Designing a minibinder against YffB

The target was YffB, a protein from Pseudomonadota. Its site combined one face of a helix with a neighboring stretch of strand and loop. Every structure and effect described here was predicted, and none came from a measurement.

Target sequence: MSVTLYGIKNCSTMKKAFDWCEERGIEYAFHDYQKLGVPRERLVLWCQAVGWKTLVNTKGTTYRKLSPEQQEITTQSKAVALMLEYPSLIKRPVVEAEGQLLVGFDPALFASFVK

Starting binder, 85 residues: HPSPDEMMVTNTFLNNQLTDKKSVATPGEKKEIRSLLSKYKAARKSGKASRAEIDALAQQLYDLMQKLKAKKAARDAAEGGDDDQ

Co-folded model of the target and the binder:
Amino acid sequence: MSVTLYGIKNCSTMKKAFDWCEERGIEYAFHDYQKLGVPRERLVLWCQAVGWKTLVNTKGTTYRKLSPEQQEITTQSKAVALMLEYPSLIKRPVVEAEGQLLVGFDPALFASFVK
Amino acid sequence: HPSPDEMMVTNTFLNNQLTDKKSVATPGEKKEIRSLLSKYKAARKSGKASRAEIDALAQQLYDLMQKLKAKKAARDAAEGGDDDQ
């Protein structure tokens, strides 16, 4: 069994996810978008699984700084291009575990998902 | 048939149909989703299920996901496609 957490290191939600796993002895890999880049192939799979609207963070400062044209996201292709360019647009964490995908941190769901 | 990545997509999508308020799955389809996911997880975990049984369950899940995605696409098109907005 492997658990991979995807996101940006300096994020309070990511810290909660790291702490939750560590407190329970759950081994995980962390894919830091800023160090390793956003994995395009995984991102496309995530969009297929949950839809790009679920993945795109439209409530943060990164989205608000986009031009009006960029903010008008109507296709998966455009969403993927923006998330590749601006990793902060991807809701975090994205979690792959036991052949399943979660977006965001919810301790109850994590508990059923990883153990 | 389906690859591990395809099954991740499939099972994630189907699980979301159980809780999504905008789900296109009927109560009968939700029961089918729960049954197949339970059988698939158990078969992979037990070590007693044949490869053929696991592959058949994976294929049934994949087909169900495809059916529900097509159903969702048809519903979305009907809501927006007739100039009645």

The binder initially engaged mostly through helix 1. Its D5 formed a salt bridge with target R42 and rested against L45, its M8 lay across target E96, G99 and Q100, and its V9 met target L45, Q48 and A49. Binder T12 sat against target A49 and L101 and hydrogen-bonded to the L101 backbone. Further hydrogen bonds joined binder N15 to target Q100, and binder K69, in helix 3, to the backbone of target Q48. Each mutant was made from the template, meaning the best binder so far, and compared with it.

From what the model said, M8I likely diminished binding greatly. Where methionine had covered target E96, G99 and Q100, the mutant had no reliable placement. Isoleucine is also hydrophobic, but it is shorter and branches next to the backbone, which may have spoiled the fit. The template was kept.

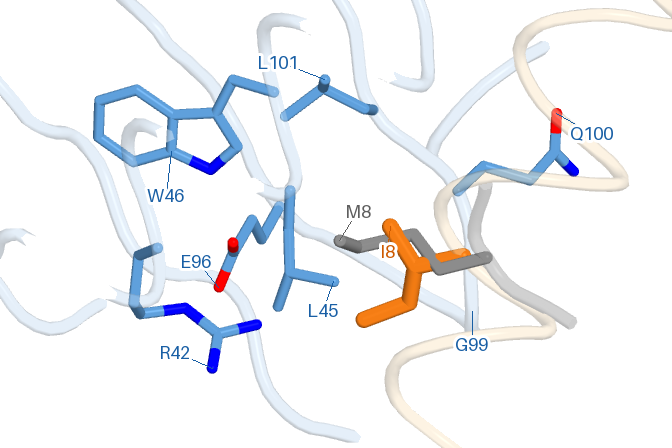
M8I, with the old side chain in gray, the new one in orange and target residues, including E96, G99 and Q100, in blue. Here and below, any dashes link polar atoms that lie close in one sampled model; the text goes by what most predictions agree on, which may be fewer bonds.

With M8L in the binder, the complex was predicted to be less stable. Leucine still met target G99 and Q100 but no longer reached E96. The contact of binder V9 with target L45 and the bond from binder K69 to target Q48 also disappeared, suggesting that the shorter, branched side chain altered how the binder sat. M8L was dropped.

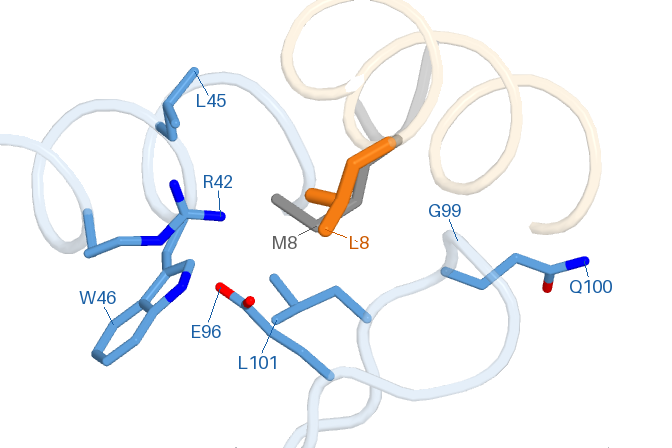
M8L beside target E96, G99, Q100 and L101.

Once D5V/M8I was made, the modelled interaction was severely undermined, and the pair was discarded. No dependable bound arrangement emerged. Valine removed the charge that had paired with target R42, but M8I had been very damaging alone, so the cost of D5V could not be separated out.

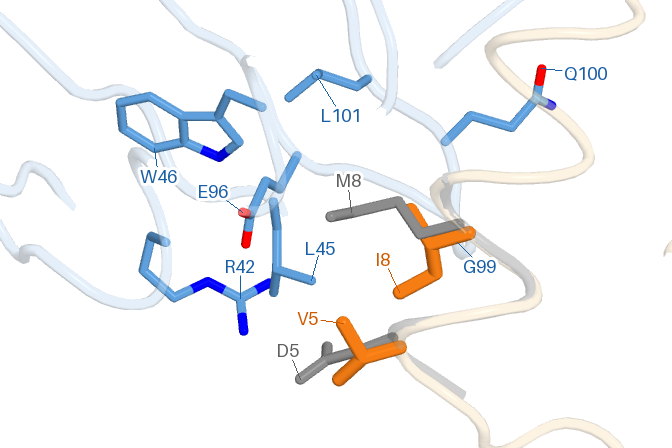
D5V/M8I laid onto the template's pose, near target R42, L45 and Q100.

The binding outlook for V9I was likely very negative, and the template stood. Isoleucine touched the same target residues as valine, L45, Q48 and A49, so the contacts did not explain the drop. Possibly the two helices lay too close to accept even one extra carbon comfortably.

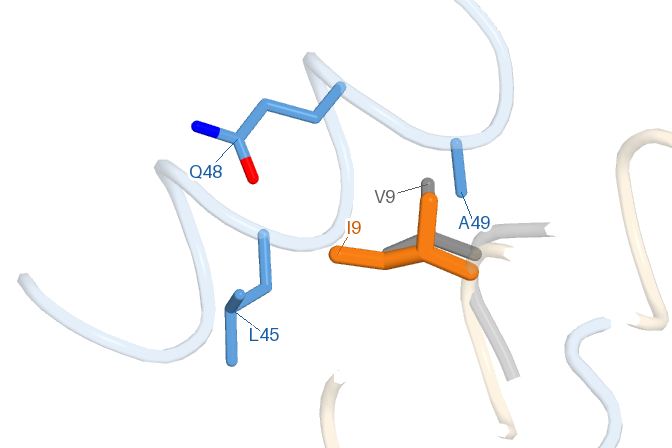
V9I facing target L45, Q48 and A49.

With M8R on the binder, predicted affinity fell far below the template's, and the mutant could not be placed with confidence. Arginine might in principle have paired with target E96, but its bulky charged tip apparently suited this spot less than methionine's slim, nonpolar end. It was not adopted.

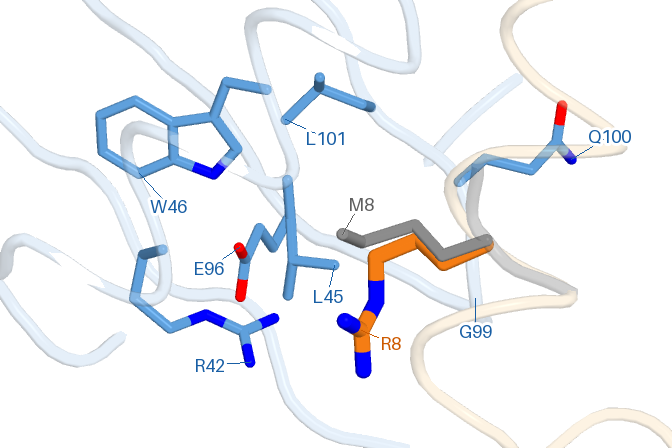
M8R superimposed on the template's pose, with target E96, G99 and Q100.

Next to the template, M8H was expected to bind much worse, and it was set aside. Its position on the target was uncertain. Histidine's short, polar ring probably could not follow the surface along target E96, G99 and Q100. Together, the replacements at position 8 suggested a need for a flexible, unbranched, uncharged chain.

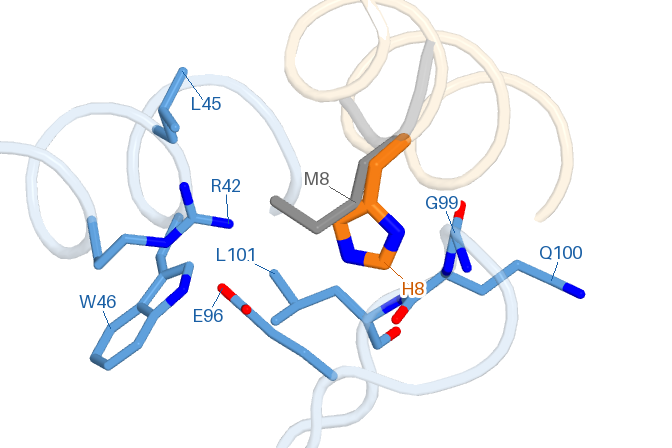
M8H laid onto the template's pose, near target E96, G99 and Q100.

According to the model, N16E/K69R likely weakened binding sharply, so neither replacement was kept. Arginine preserved lysine's hydrogen bond to the target Q48 backbone, and glutamate in helix 1, like asparagine before it, only grazed target A49 and V50. A charge beside those nonpolar residues may have been costly, but the unchanged contacts identified no cause.

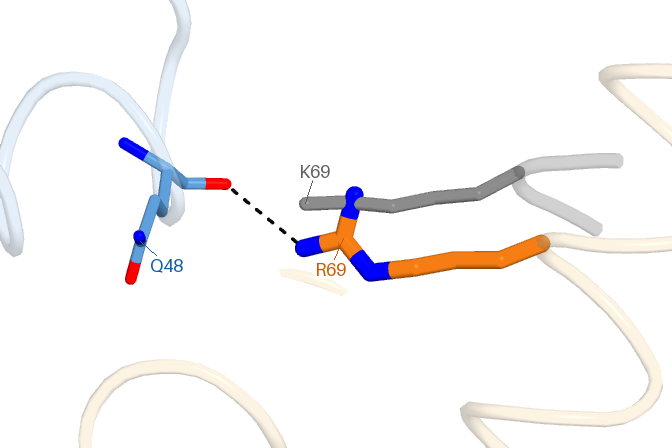
The K69R replacement beside target Q48.

When the binder acquired D5I/V9W, the computed complex became far less stable, and the template was retained. No clear binding mode remained. Isoleucine could not reproduce the salt bridge to target R42, and tryptophan was probably too large for valine's place against target L45, Q48 and A49. Either could have been responsible.

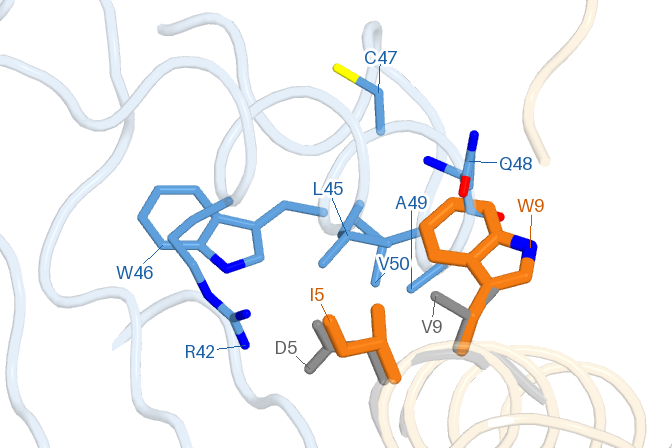
D5I/V9W overlaid on the template's pose, with target R42, L45, Q48 and A49.

After D5N/K69D was introduced, the predicted interaction was badly weakened, and the binder had no trustworthy placement. Asparagine kept aspartate's size without its charge attraction to target R42, while aspartate at position 69 could not donate a hydrogen bond to the target Q48 backbone as lysine had. Both losses may have mattered, and the pair was dropped.

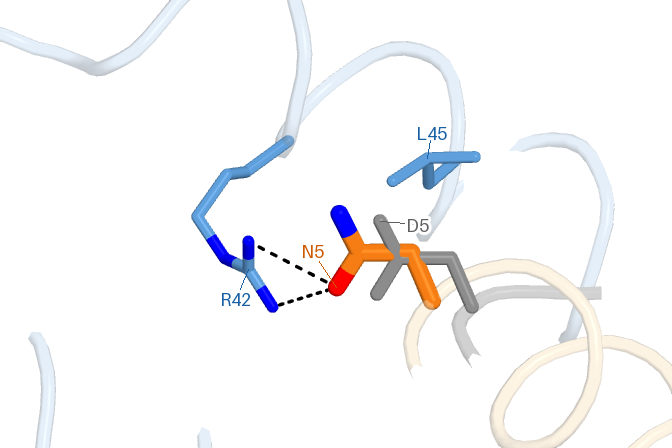
The D5N replacement near target R42 and L45.

For V9L/N15Q, the predicted binding outlook was strongly negative, leaving the template unchanged. The model settled on no convincing complex. Each replacement lengthened a side chain while preserving its chemistry, which hinted at tight spacing against the target helix, at the hydrogen bond to target Q100, or both.

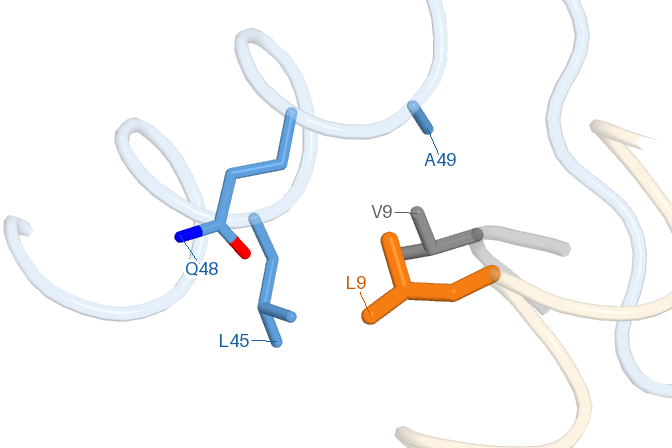
The V9L replacement against target L45, Q48 and A49.

Mutant D5E/F13D had a much lower computed affinity than the template and was rejected. Its bound geometry was unresolved. Glutamate kept the charge facing target R42 but extended its reach, while aspartate put a charge in helix 1 where phenylalanine had brushed target A49. Their separate effects were unknown.

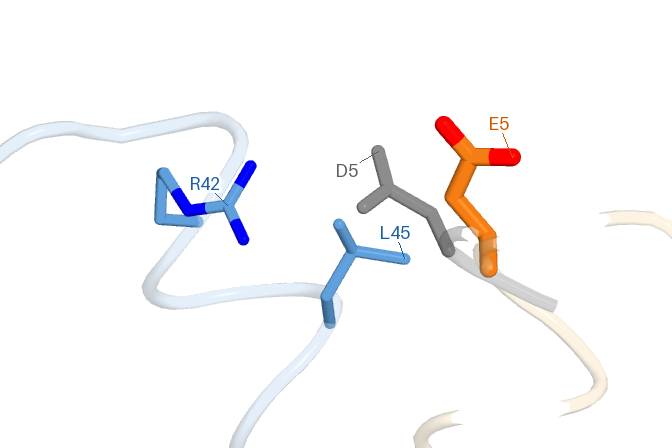
The D5E replacement beside target R42 and L45.

Compared with the template, N11R was predicted to bind better. Asparagine at this helix 1 position had made no lasting contact, whereas arginine lay against target Q100 and hydrogen-bonded to the E98 backbone. Its length and hydrogen-bond donors seemed to let it span a gap that asparagine could not. Binder K41, in helix 2, also gained a bond to the backbone of target S112. This mutant became the template.

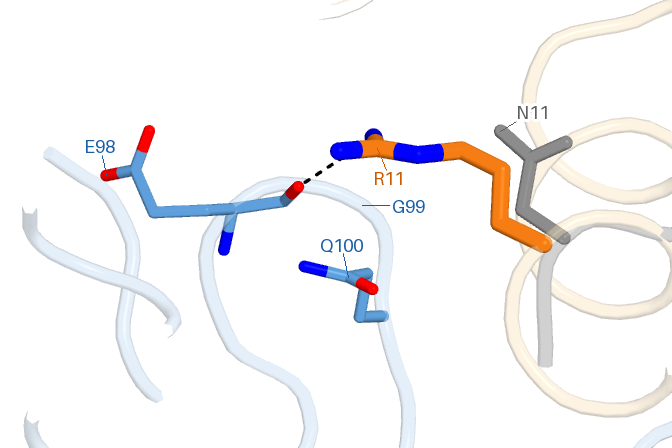
N11R alongside target E98, G99 and Q100.

From what the model said, R51Q/D76N likely enhanced binding. Neither helix 3 position contacted the target steadily, before or after. The gains appeared in the binder's tail, where D82 settled against target W52 and T74, and D83 hydrogen-bonded to target W52, while the bond from binder K41 to target S112 was lost. The effect was presumably indirect and could not be assigned to either replacement. Both joined N11R in the template.

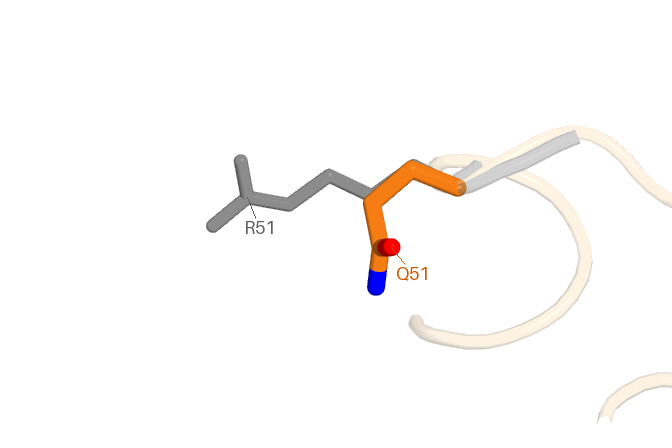
The R51Q replacement, with no target residue close enough to be drawn.

With F13V/K45N added, the complex was expected to be less stable. Valine made firmer contact with target A49 than phenylalanine had, but asparagine in helix 2 gave up lysine's glancing contact with target K115. Binder K69 lost its bond to target Q48, and binder D82 lost both its contact with target W52 and a salt bridge to K53. These losses may have outweighed the local gain, and the template stayed.

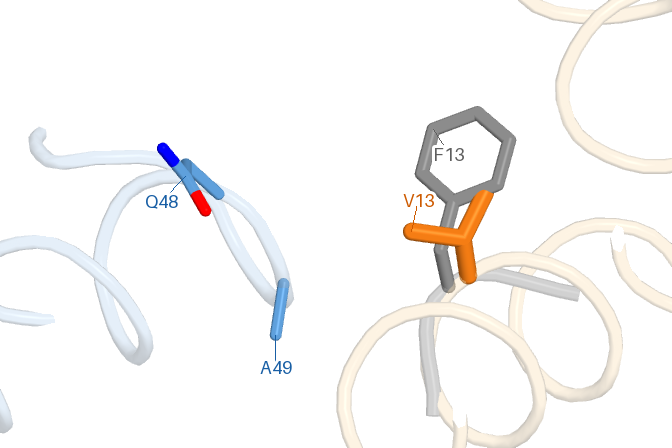
The F13V replacement facing target Q48 and A49.

Once T12L was made, the predicted interaction was heavily undermined, and the replacement was discarded. The mutant found no reliable seat on the target. Threonine had fitted against target A49 and L101 while bonding to the L101 backbone. Leucine, being larger and lacking a hydroxyl, probably disturbed both the fit and the bond.

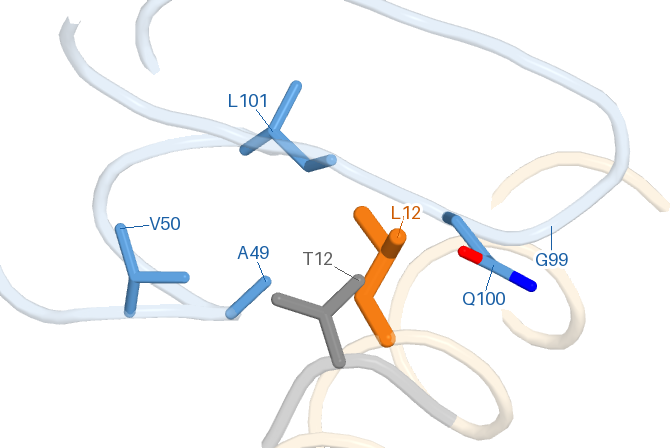
T12L among target A49, V50, Q100 and L101.

The modelled binding outlook for D5Q/K41H was very negative, and the pair was not carried forward. Glutamine still leaned on target L45 but lost the salt bridge to R42, and histidine lost lysine's faint contact with target S112. The binder's tail also lost contacts with target W52 and T74. The missing salt bridge was a plausible cause, although K41H may have contributed.

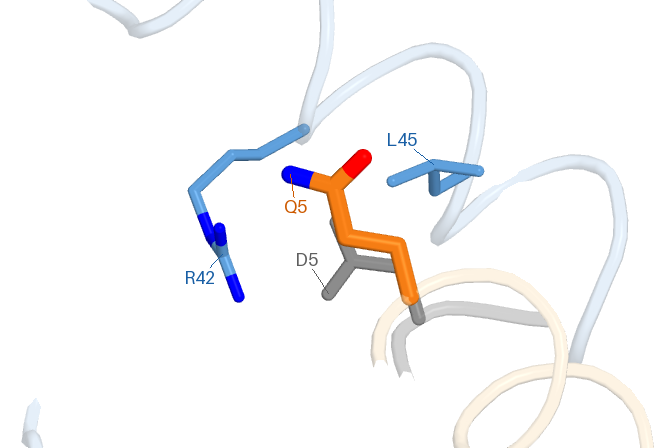
The D5Q replacement near target R42 and L45.

The best design overall was N11R/R51Q/D76N, predicted to bind far better than the start and with a confidently modelled interface.

Final sequence: HPSPDEMMVTRTFLNNQLTDKKSVATPGEKKEIRSLLSKYKAARKSGKASQAEIDALAQQLYDLMQKLKAKKAARNAAEGGDDDQ

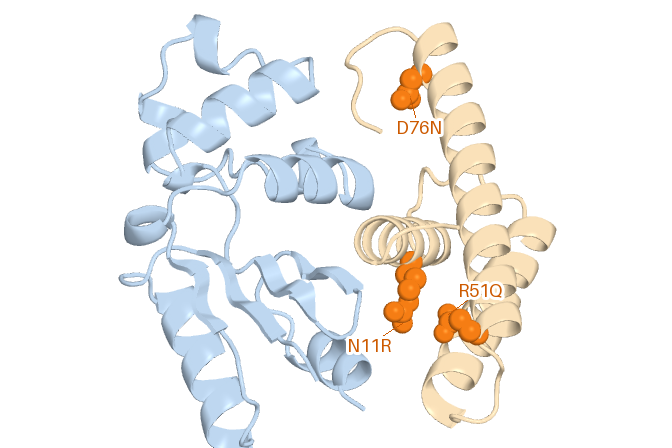
The final complex, with the target in pale blue, the binder in pale orange and the N11R, R51Q and D76N side chains as orange spheres.

The predictions favored a binder whose helix 1 fitted the site closely: flexible methionine at position 8 against target E96 and G99 to L101, small valine at 9 against the target helix, threonine at 12 bonded to the target L101 backbone, and arginine at 11 reaching the target E98 backbone. Aspartate at 5, asparagine at 15 and lysine at 69 supplied polar contacts to target R42, Q100 and Q48, respectively, though none was replaced alone. With neutral amides at 51 and 76, the binder's acidic tail, D82 to D84, formed an additional patch around target G51 to K53 and T74 to Q76.

The predictions disfavored branched, aromatic or positively charged side chains at binder position 8, extra bulk at 9 or 12, and every combination that replaced D5. Even conservative replacements in this core were costly, and the predicted gains came from positions that had made no steady contact with the target.